# A minibinder against a bacterial TfoX N-terminal domain-containing protein

The surface that this 92-residue minibinder covers on its target, a bacterial TfoX N-terminal domain-containing protein, consists of strands and glycine-rich loops bearing both hydrophobic and basic side chains.

Target sequence: MTDPYASVKAHFEDVEGVIVNAGRGAQGLKVGKKMFAMFYKGDLLLTLPEARVEALIAAGRGLPFDPGTGKVMKNRVLIPASKKRTWIKLCEEAAEAAG

Starting binder: SIPDLDRMRPYEIREKLVEYDDGRRAFARMEVFPAGRDTVYVRATAYLPDGSETVTVDEMPREDVDAHFDLIVDGLLDDPDNNARVVAERRR

Modelled complex:
Amino acid sequence: MTDPYASVKAHFEDVEGVIVNAGRGAQGLKVGKKMFAMFYKGDLLLTLPEARVEALIAAGRGLPFDPGTGKVMKNRVLIPASKKRTWIKLCEEAAEAAG
Amino acid sequence: SIPDLDRMRPYEIREKLVEYDDGRRAFARMEVFPAGRDTVYVRATAYLPDGSETVTVDEMPREDVDAHFDLIVDGLLDDPDNNARVVAERRR
Repeated sequence: MTDPYASVKAHFEDVEGVIVNAGRGAQGLKVGKKMFAMFYKGDLLLTLPEARVEALIAAGRGLPFDPGTGKVMKNRVLIPASKKRTWIKLCEEAAEAAG
Repeated sequence: SIPDLDRMRPYEIREKLVEYDDGRRAFARMEVFPAGRDTVYVRATAYLPDGSETVTVDEMPREDVDAHFDLIVDGLLDDPDNNARVVAERRR
């Protein structure tokens, strides 16, 4: 099975201030200790400001995310693999918001 | 497909108790069960302050368990009216 995140990882490998694959457990992208993008079951889970999360969902570009609590998280949005062409730009946006 | 986890025995259980500034509490438990060579089944239970309970089951790579539980706990800590904190934890 090919790695659906290969292009994202390659793009950020040499980006100053971004850490690719930040240790034990979840794979993703970090600025400092903040994981702003998590590689989640073949999709991309982003941490963004609440207003931006709402805008992406309203535009049909992302899905609301509930980790299993019965409550949708306000600062998380799931970008499905069917929209992977948007991943790098959205990760850049999330990195900027984290930094 | 995920088997009936009630007929299995978890080999690890993680729990965190969350308390809000208004004294309300929430609780997360995650039970980890054998699955494939490098995957596990997980059963996650969230108890909300209003008495409701959400149970989810999933199969995931073993290395994803930490982050999955952390996301559930982060979801409990996300309260619009109160600061929240983890006040107890257990891993057995």

Initially, binder helix 1 sets L71 against target M38, Y40, L45, F65 and P67, while binder strands 3 and 4 meet the target loop at G68 and T69. Binder D58 and D74 form salt bridges with target K41 and R76, respectively.

All structures and binding effects here are computed rather than measured. Each candidate carries substitutions in the incumbent, the best binder so far, and is compared with it.

## The strands and helix at the target's loops

A46M probably leaves the binder holding the target far less tightly. In strand 3, alanine rests against target T69, whereas methionine yields no reliable model of the complex. The longer side chain may lack room, and alanine stays.

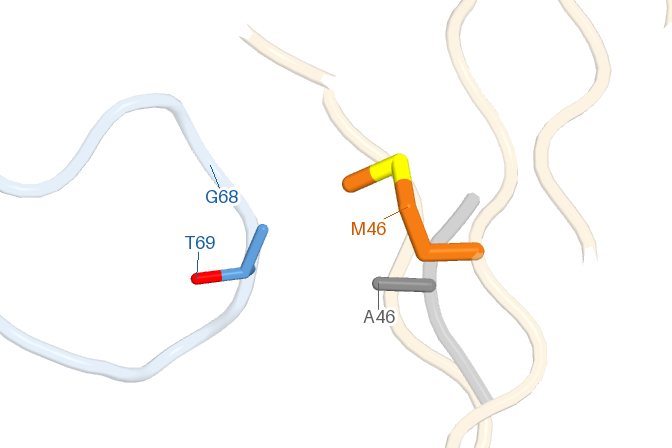
A46M beside target G68 and T69, with the old side chain gray, the new one orange and target residues blue. In every panel, a dashed line is a polar contact in that particular model; the text counts only contacts that most of the models share.

The predicted affinity conferred by R14L/L48A/T54N exceeds the incumbent's, and all three are kept. In strand 4, threonine simply touches target T69; asparagine also reaches G70 and hydrogen-bonds to the G68 backbone. An amide suits exposed loop backbone, although its contribution is not isolated. Binder position 14 makes no lasting contact, position 48 loses a faint one with target T69, and binder G75 loses its backbone hydrogen bond to target K71.

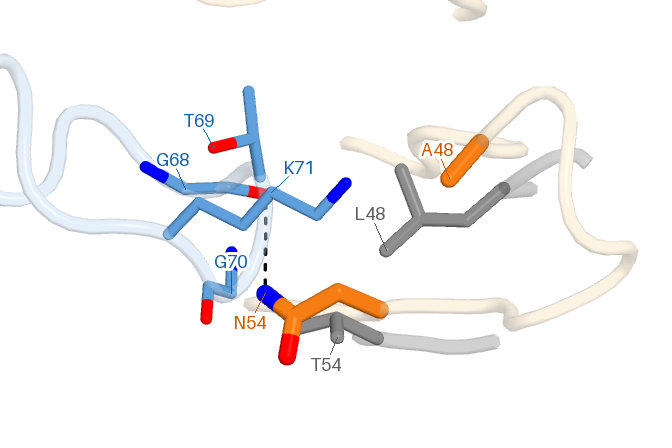
T54N and L48A with target G68, T69, G70 and K71.

Against the target, A67E makes for an essentially unchanged binder in the prediction. Either helix residue lies against target A26, and the carboxylate finds no new partner. The incumbent stands.

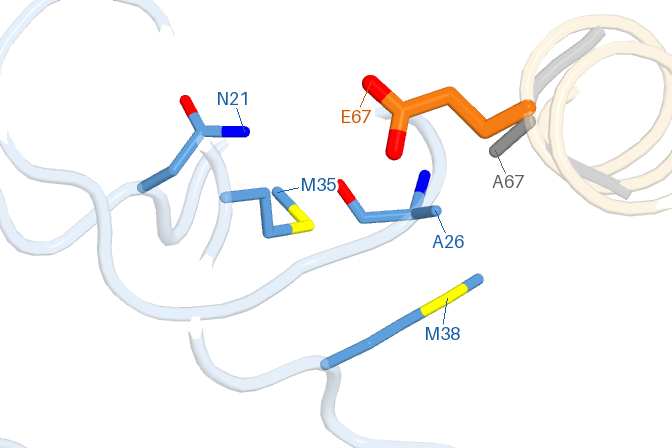
A67E with target N21, A26, M35 and M38.

L77K is expected to tighten binding and is carried forward. Neither side chain at this helix position keeps contact with the target, so contacts do not explain the gain.

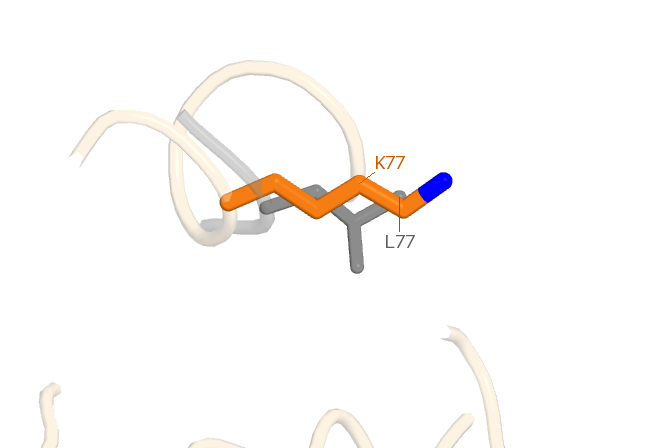
L77K, with no target residue near enough to draw.

The computed affinity of N54Y/L71W/D78W falls far below the incumbent's. No dependable complex emerges to replace binder L71's hydrophobic contacts or the hydrogen bonds from binder N54 and D78 to the backbones of target G68 and K74. Three large aromatic groups may crowd the interface, but none can be blamed alone.

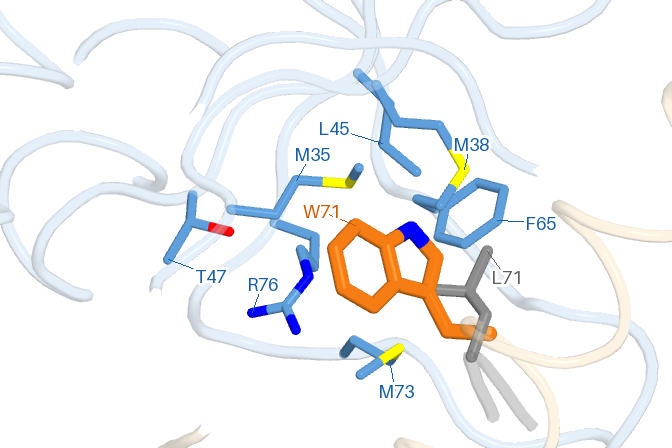
L71W with target M35, M38, L45, T47, F65, M73 and R76.

## Strand 4 and its surroundings

M60E makes for a better predicted binder, which becomes the incumbent. Methionine has no regular partner, whereas glutamate lies against target K41 and forms a salt bridge. A second acid at this lysine apparently outweighs the lost contact between binder H68 and target Y40.

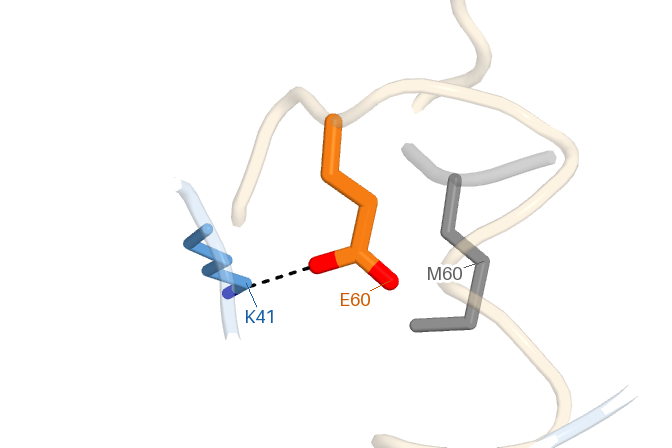
M60E beside target K41.

N54E/D64E is predicted to loosen binding greatly. The binder docks differently: position 54 leaves target G68, T69 and G70 for a hydrogen bond to N21 and a salt bridge to K30, while binder position 64 goes from grazing target K41 to resting on M73. The new pairings seem a poor exchange for the earlier fit.

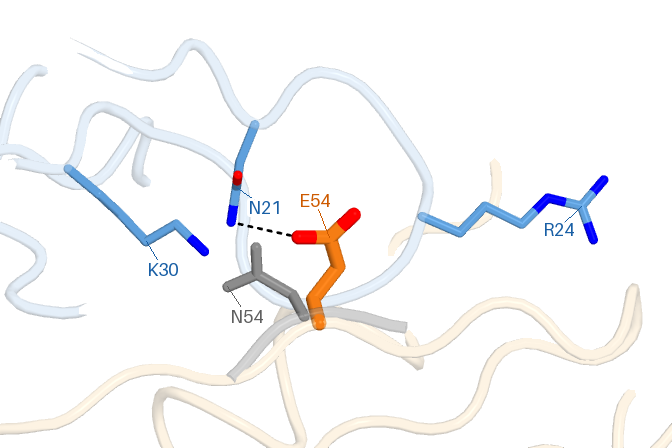
N54E with target N21, R24 and K30, the old binder superimposed on the new pose.

The modelled affinity of T56V/E60Y/L71M trails the incumbent's by a wide margin. Valine sits closer to target G68, tyrosine touches target K41 without a salt bridge, and methionine trades target Y40 for M73. Binder H68 regains target Y40 but loses its hydrogen bond to the P67 backbone. The added packing may not repay the lost polar bonds.

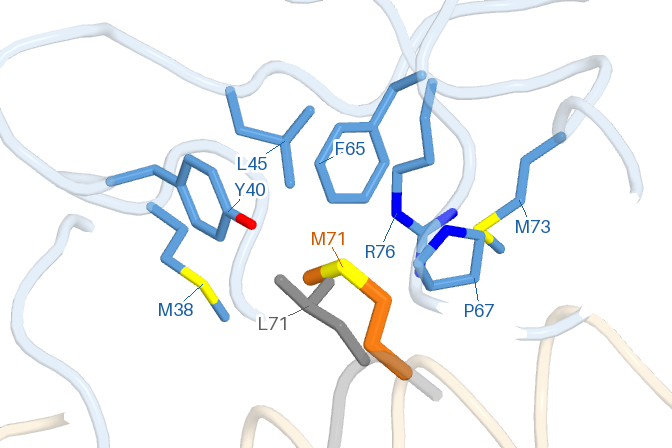
L71M with target M38, Y40, L45, F65, P67, M73 and R76.

R37P/P61R makes for a better binder in the calculation, and both are retained. Neither position, in a loop and strand 4 respectively, steadily touches the target before or after. The effect may be indirect, since binder D64 now meets target K41, and binder A67 and H68 meet target Y40.

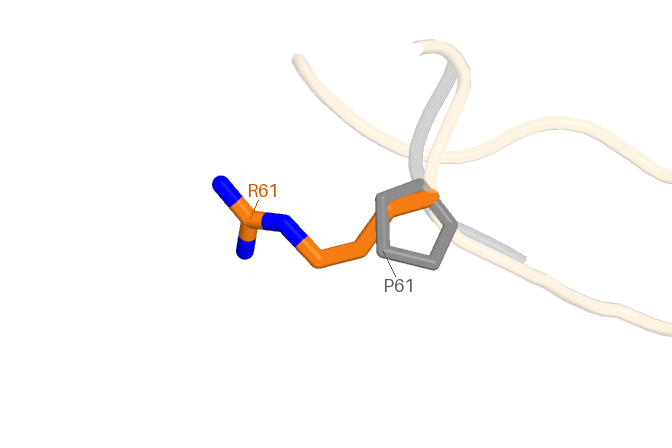
P61R, with no target residue close enough to show.

## Helix 1 and its neighbours

H68R/G75E/L76M is expected to leave the binder bound more tightly, and becomes the incumbent. Arginine keeps histidine's hydrogen bond to the target P67 backbone and adds one to Y40, despite the nearby positive charge of target K41. Where glycine only brushes the target, glutamate lies against its P67, T69, K71 and M73 and hydrogen-bonds to T69. Methionine touches target T69 less than leucine does.

Elsewhere, the backbone of binder E59 gains a hydrogen bond to target K41, and binder E60 gains one to target Y40, while some packing against target K41 and A26 disappears. The richer polar network plausibly explains the gain, which belongs to the substitutions as a group.

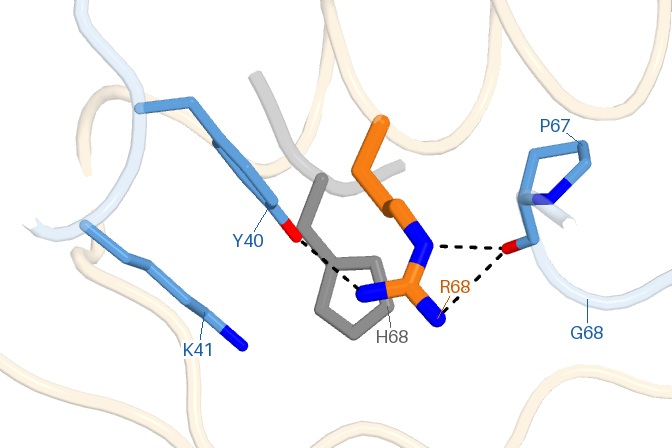
H68R with target Y40, K41, P67 and G68.

The predicted affinity conferred by D58G/E75G lags far behind the incumbent's. The glycines give up a salt bridge to target K41, a hydrogen bond to target T69 and close packing along that loop. Binder E60 also parts from target Y40. Added backbone flexibility may compound these losses.

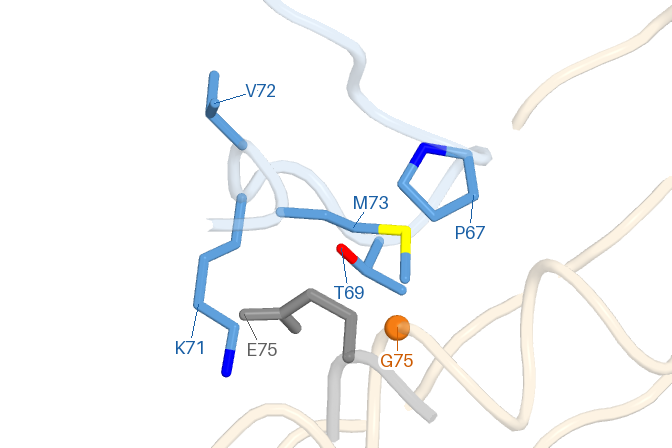
E75G with target P67, T69, K71, V72 and M73.

R68Y/M76Q makes for a much worse modelled binder. The complex rearranges, with tyrosine merely grazing target R76 and glutamine lacking a stable partner. Arginine's hydrogen bonds to target Y40 and P67 are gone, perhaps because a rigid ring with one hydroxyl cannot bridge them.

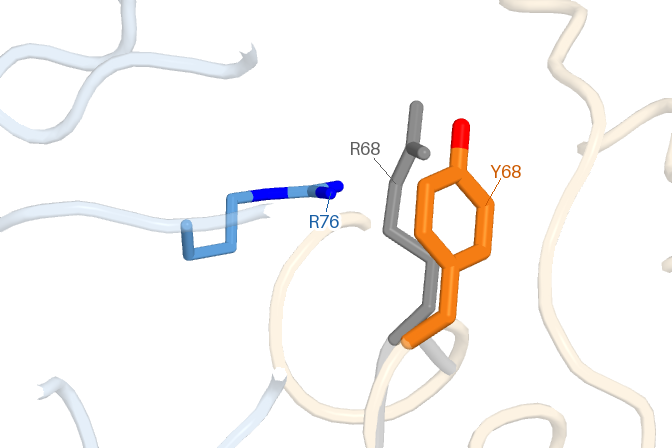
R68Y near target R76, the old binder superimposed on the new pose.

E60T/A67V/R68E is predicted to leave binding far weaker. No credible bound arrangement is found. The substitutions remove an acid paired with target K41, enlarge an alanine lying against target M38, and replace the arginine bonded to target Y40 and P67. Charged glutamate cannot donate a hydrogen bond to a backbone carbonyl, which may be part of the cost.

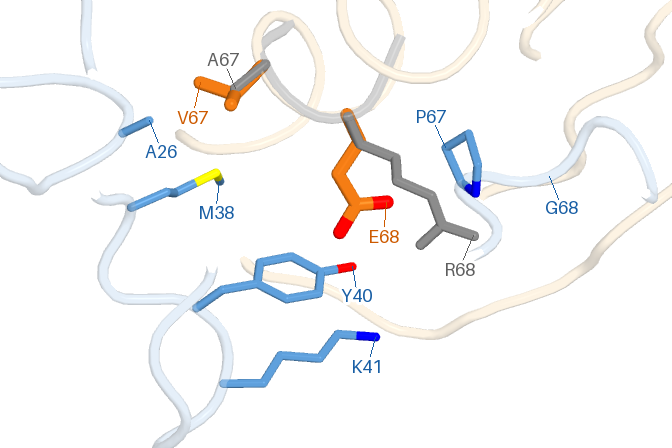
A67V and R68E with target A26, M38, Y40, K41, P67 and G68, the variant superimposed on the earlier pose.

The computed affinity of A46L/D74L falls far short of the incumbent's. In an altered docking, binder position 46 moves from target T69 to G25, and binder position 74 exchanges its salt bridge with target R76 for contact with Y40 and P67. As with A46M, crowding is plausible, though the lost charge may also matter.

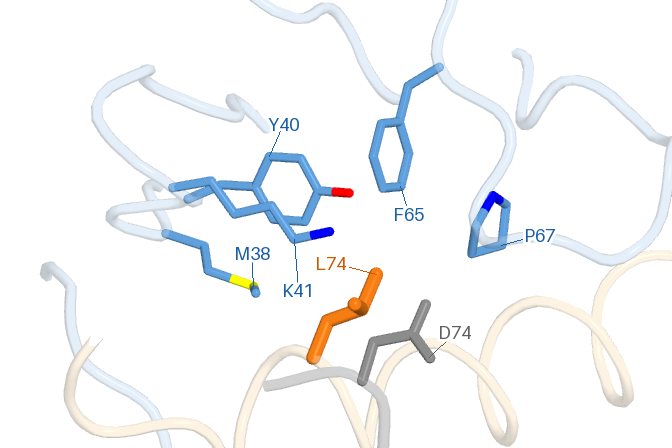
D74L with target M38, Y40, K41, F65 and P67, the old binder superimposed on the new pose.

L71G makes for a far poorer predicted binder. Leucine nestles against target L45, F65 and M73, whereas glycine only skims the surface. The binder slips, and its A46 and N54 lose hold of target T69. This single substitution suggests that leucine anchors the interface, though glycine may also weaken the helix.

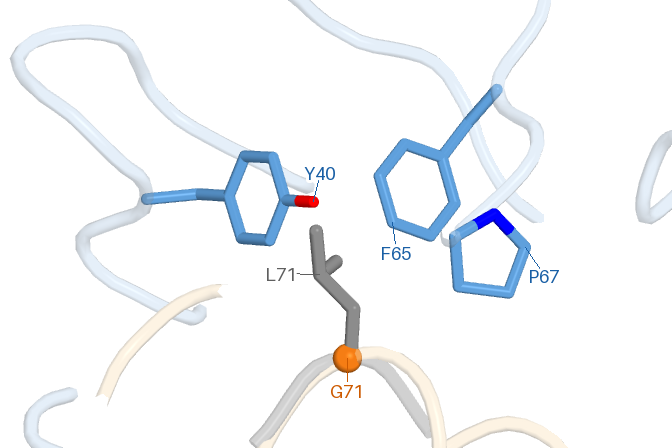
L71G with target Y40, F65 and P67, the old binder superimposed on the new pose.

D78E is expected to leave the binder much less tightly bound. In this binder loop, aspartate lightly touches target K74, and glutamate brushes target V72 through N75. Farther away, binder E63 loses target G25 and A26, and binder D64 loses target M38. The local contacts do not explain why one added methylene costs so much.

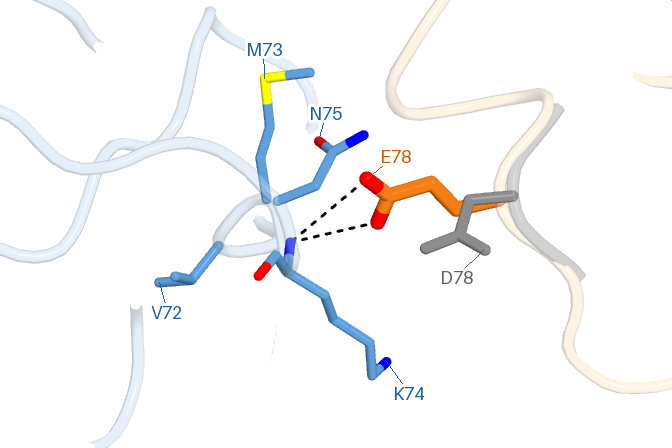
D78E with target V72, M73, K74 and N75.

The modelled affinity conferred by D58Q/E63R/I72R is far below the incumbent's, and no trustworthy complex results. In the incumbent, D58 pairs with target K41, E63 hydrogen-bonds to the target backbone at G25 and A26, and I72 rests on target P67, G68 and T69. Removing two acids and adding two arginines probably suits this basic surface poorly.

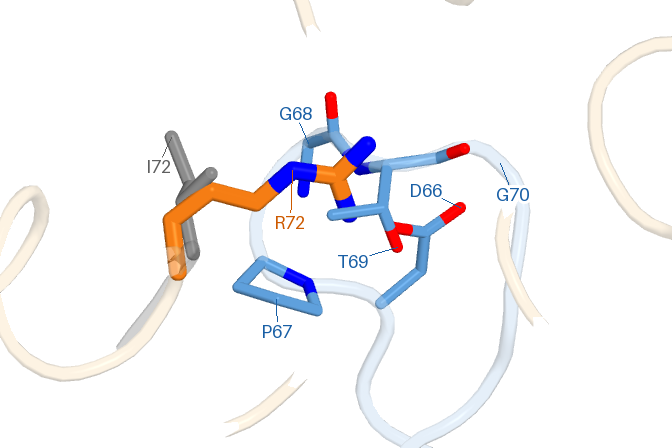
I72R with target D66, P67, G68, T69 and G70, the variant superimposed on the earlier pose.

## The whole interface

The best design carries R14L/R37P/L48A/T54N/M60E/P61R/H68R/G75E/L76M/L77K. It is predicted to bind far better than the starting binder, through a confidently modelled interface.

Final binder: SIPDLDRMRPYEILEKLVEYDDGRRAFARMEVFPAGPDTVYVRATAYAPDGSENVTVDEERREDVDARFDLIVDEMKDDPDNNARVVAERRR

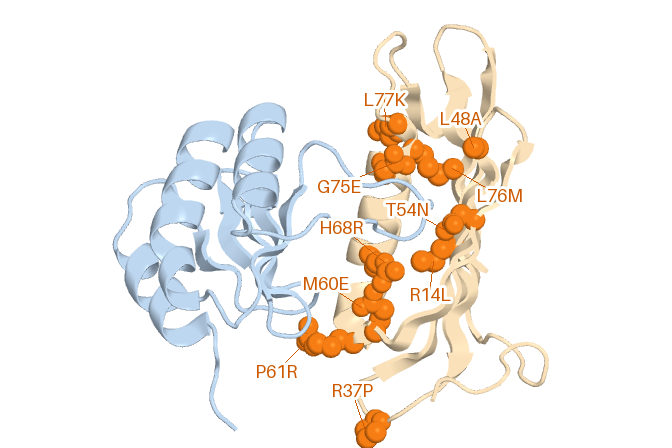
The final complex, with the target pale blue, the binder pale orange and side chains that differ from the start as orange spheres.

The predictions favor a hydrophobic centre on the binder helix, with L71 against target L45, F65 and M73, and binder I72 against target P67. Around it they favor acids, with binder D58 and E60 facing target K41 and binder D74 facing target R76. Along the target loop they favor a small binder residue at 46 and side chains that hydrogen-bond: binder N54 to target G68, binder R68 to target P67 and nearby Y40, and binder E75 to target T69. Away from direct contact, binder K77 is preferred to leucine.

Single substitutions argue against bulk at binder position 46, glycine at 71 and glutamate in place of D78. Grouped substitutions, whose members cannot be judged separately, argue against stripping the binder's acids, replacing its N54 or R68, or crowding the interface with large aromatic rings.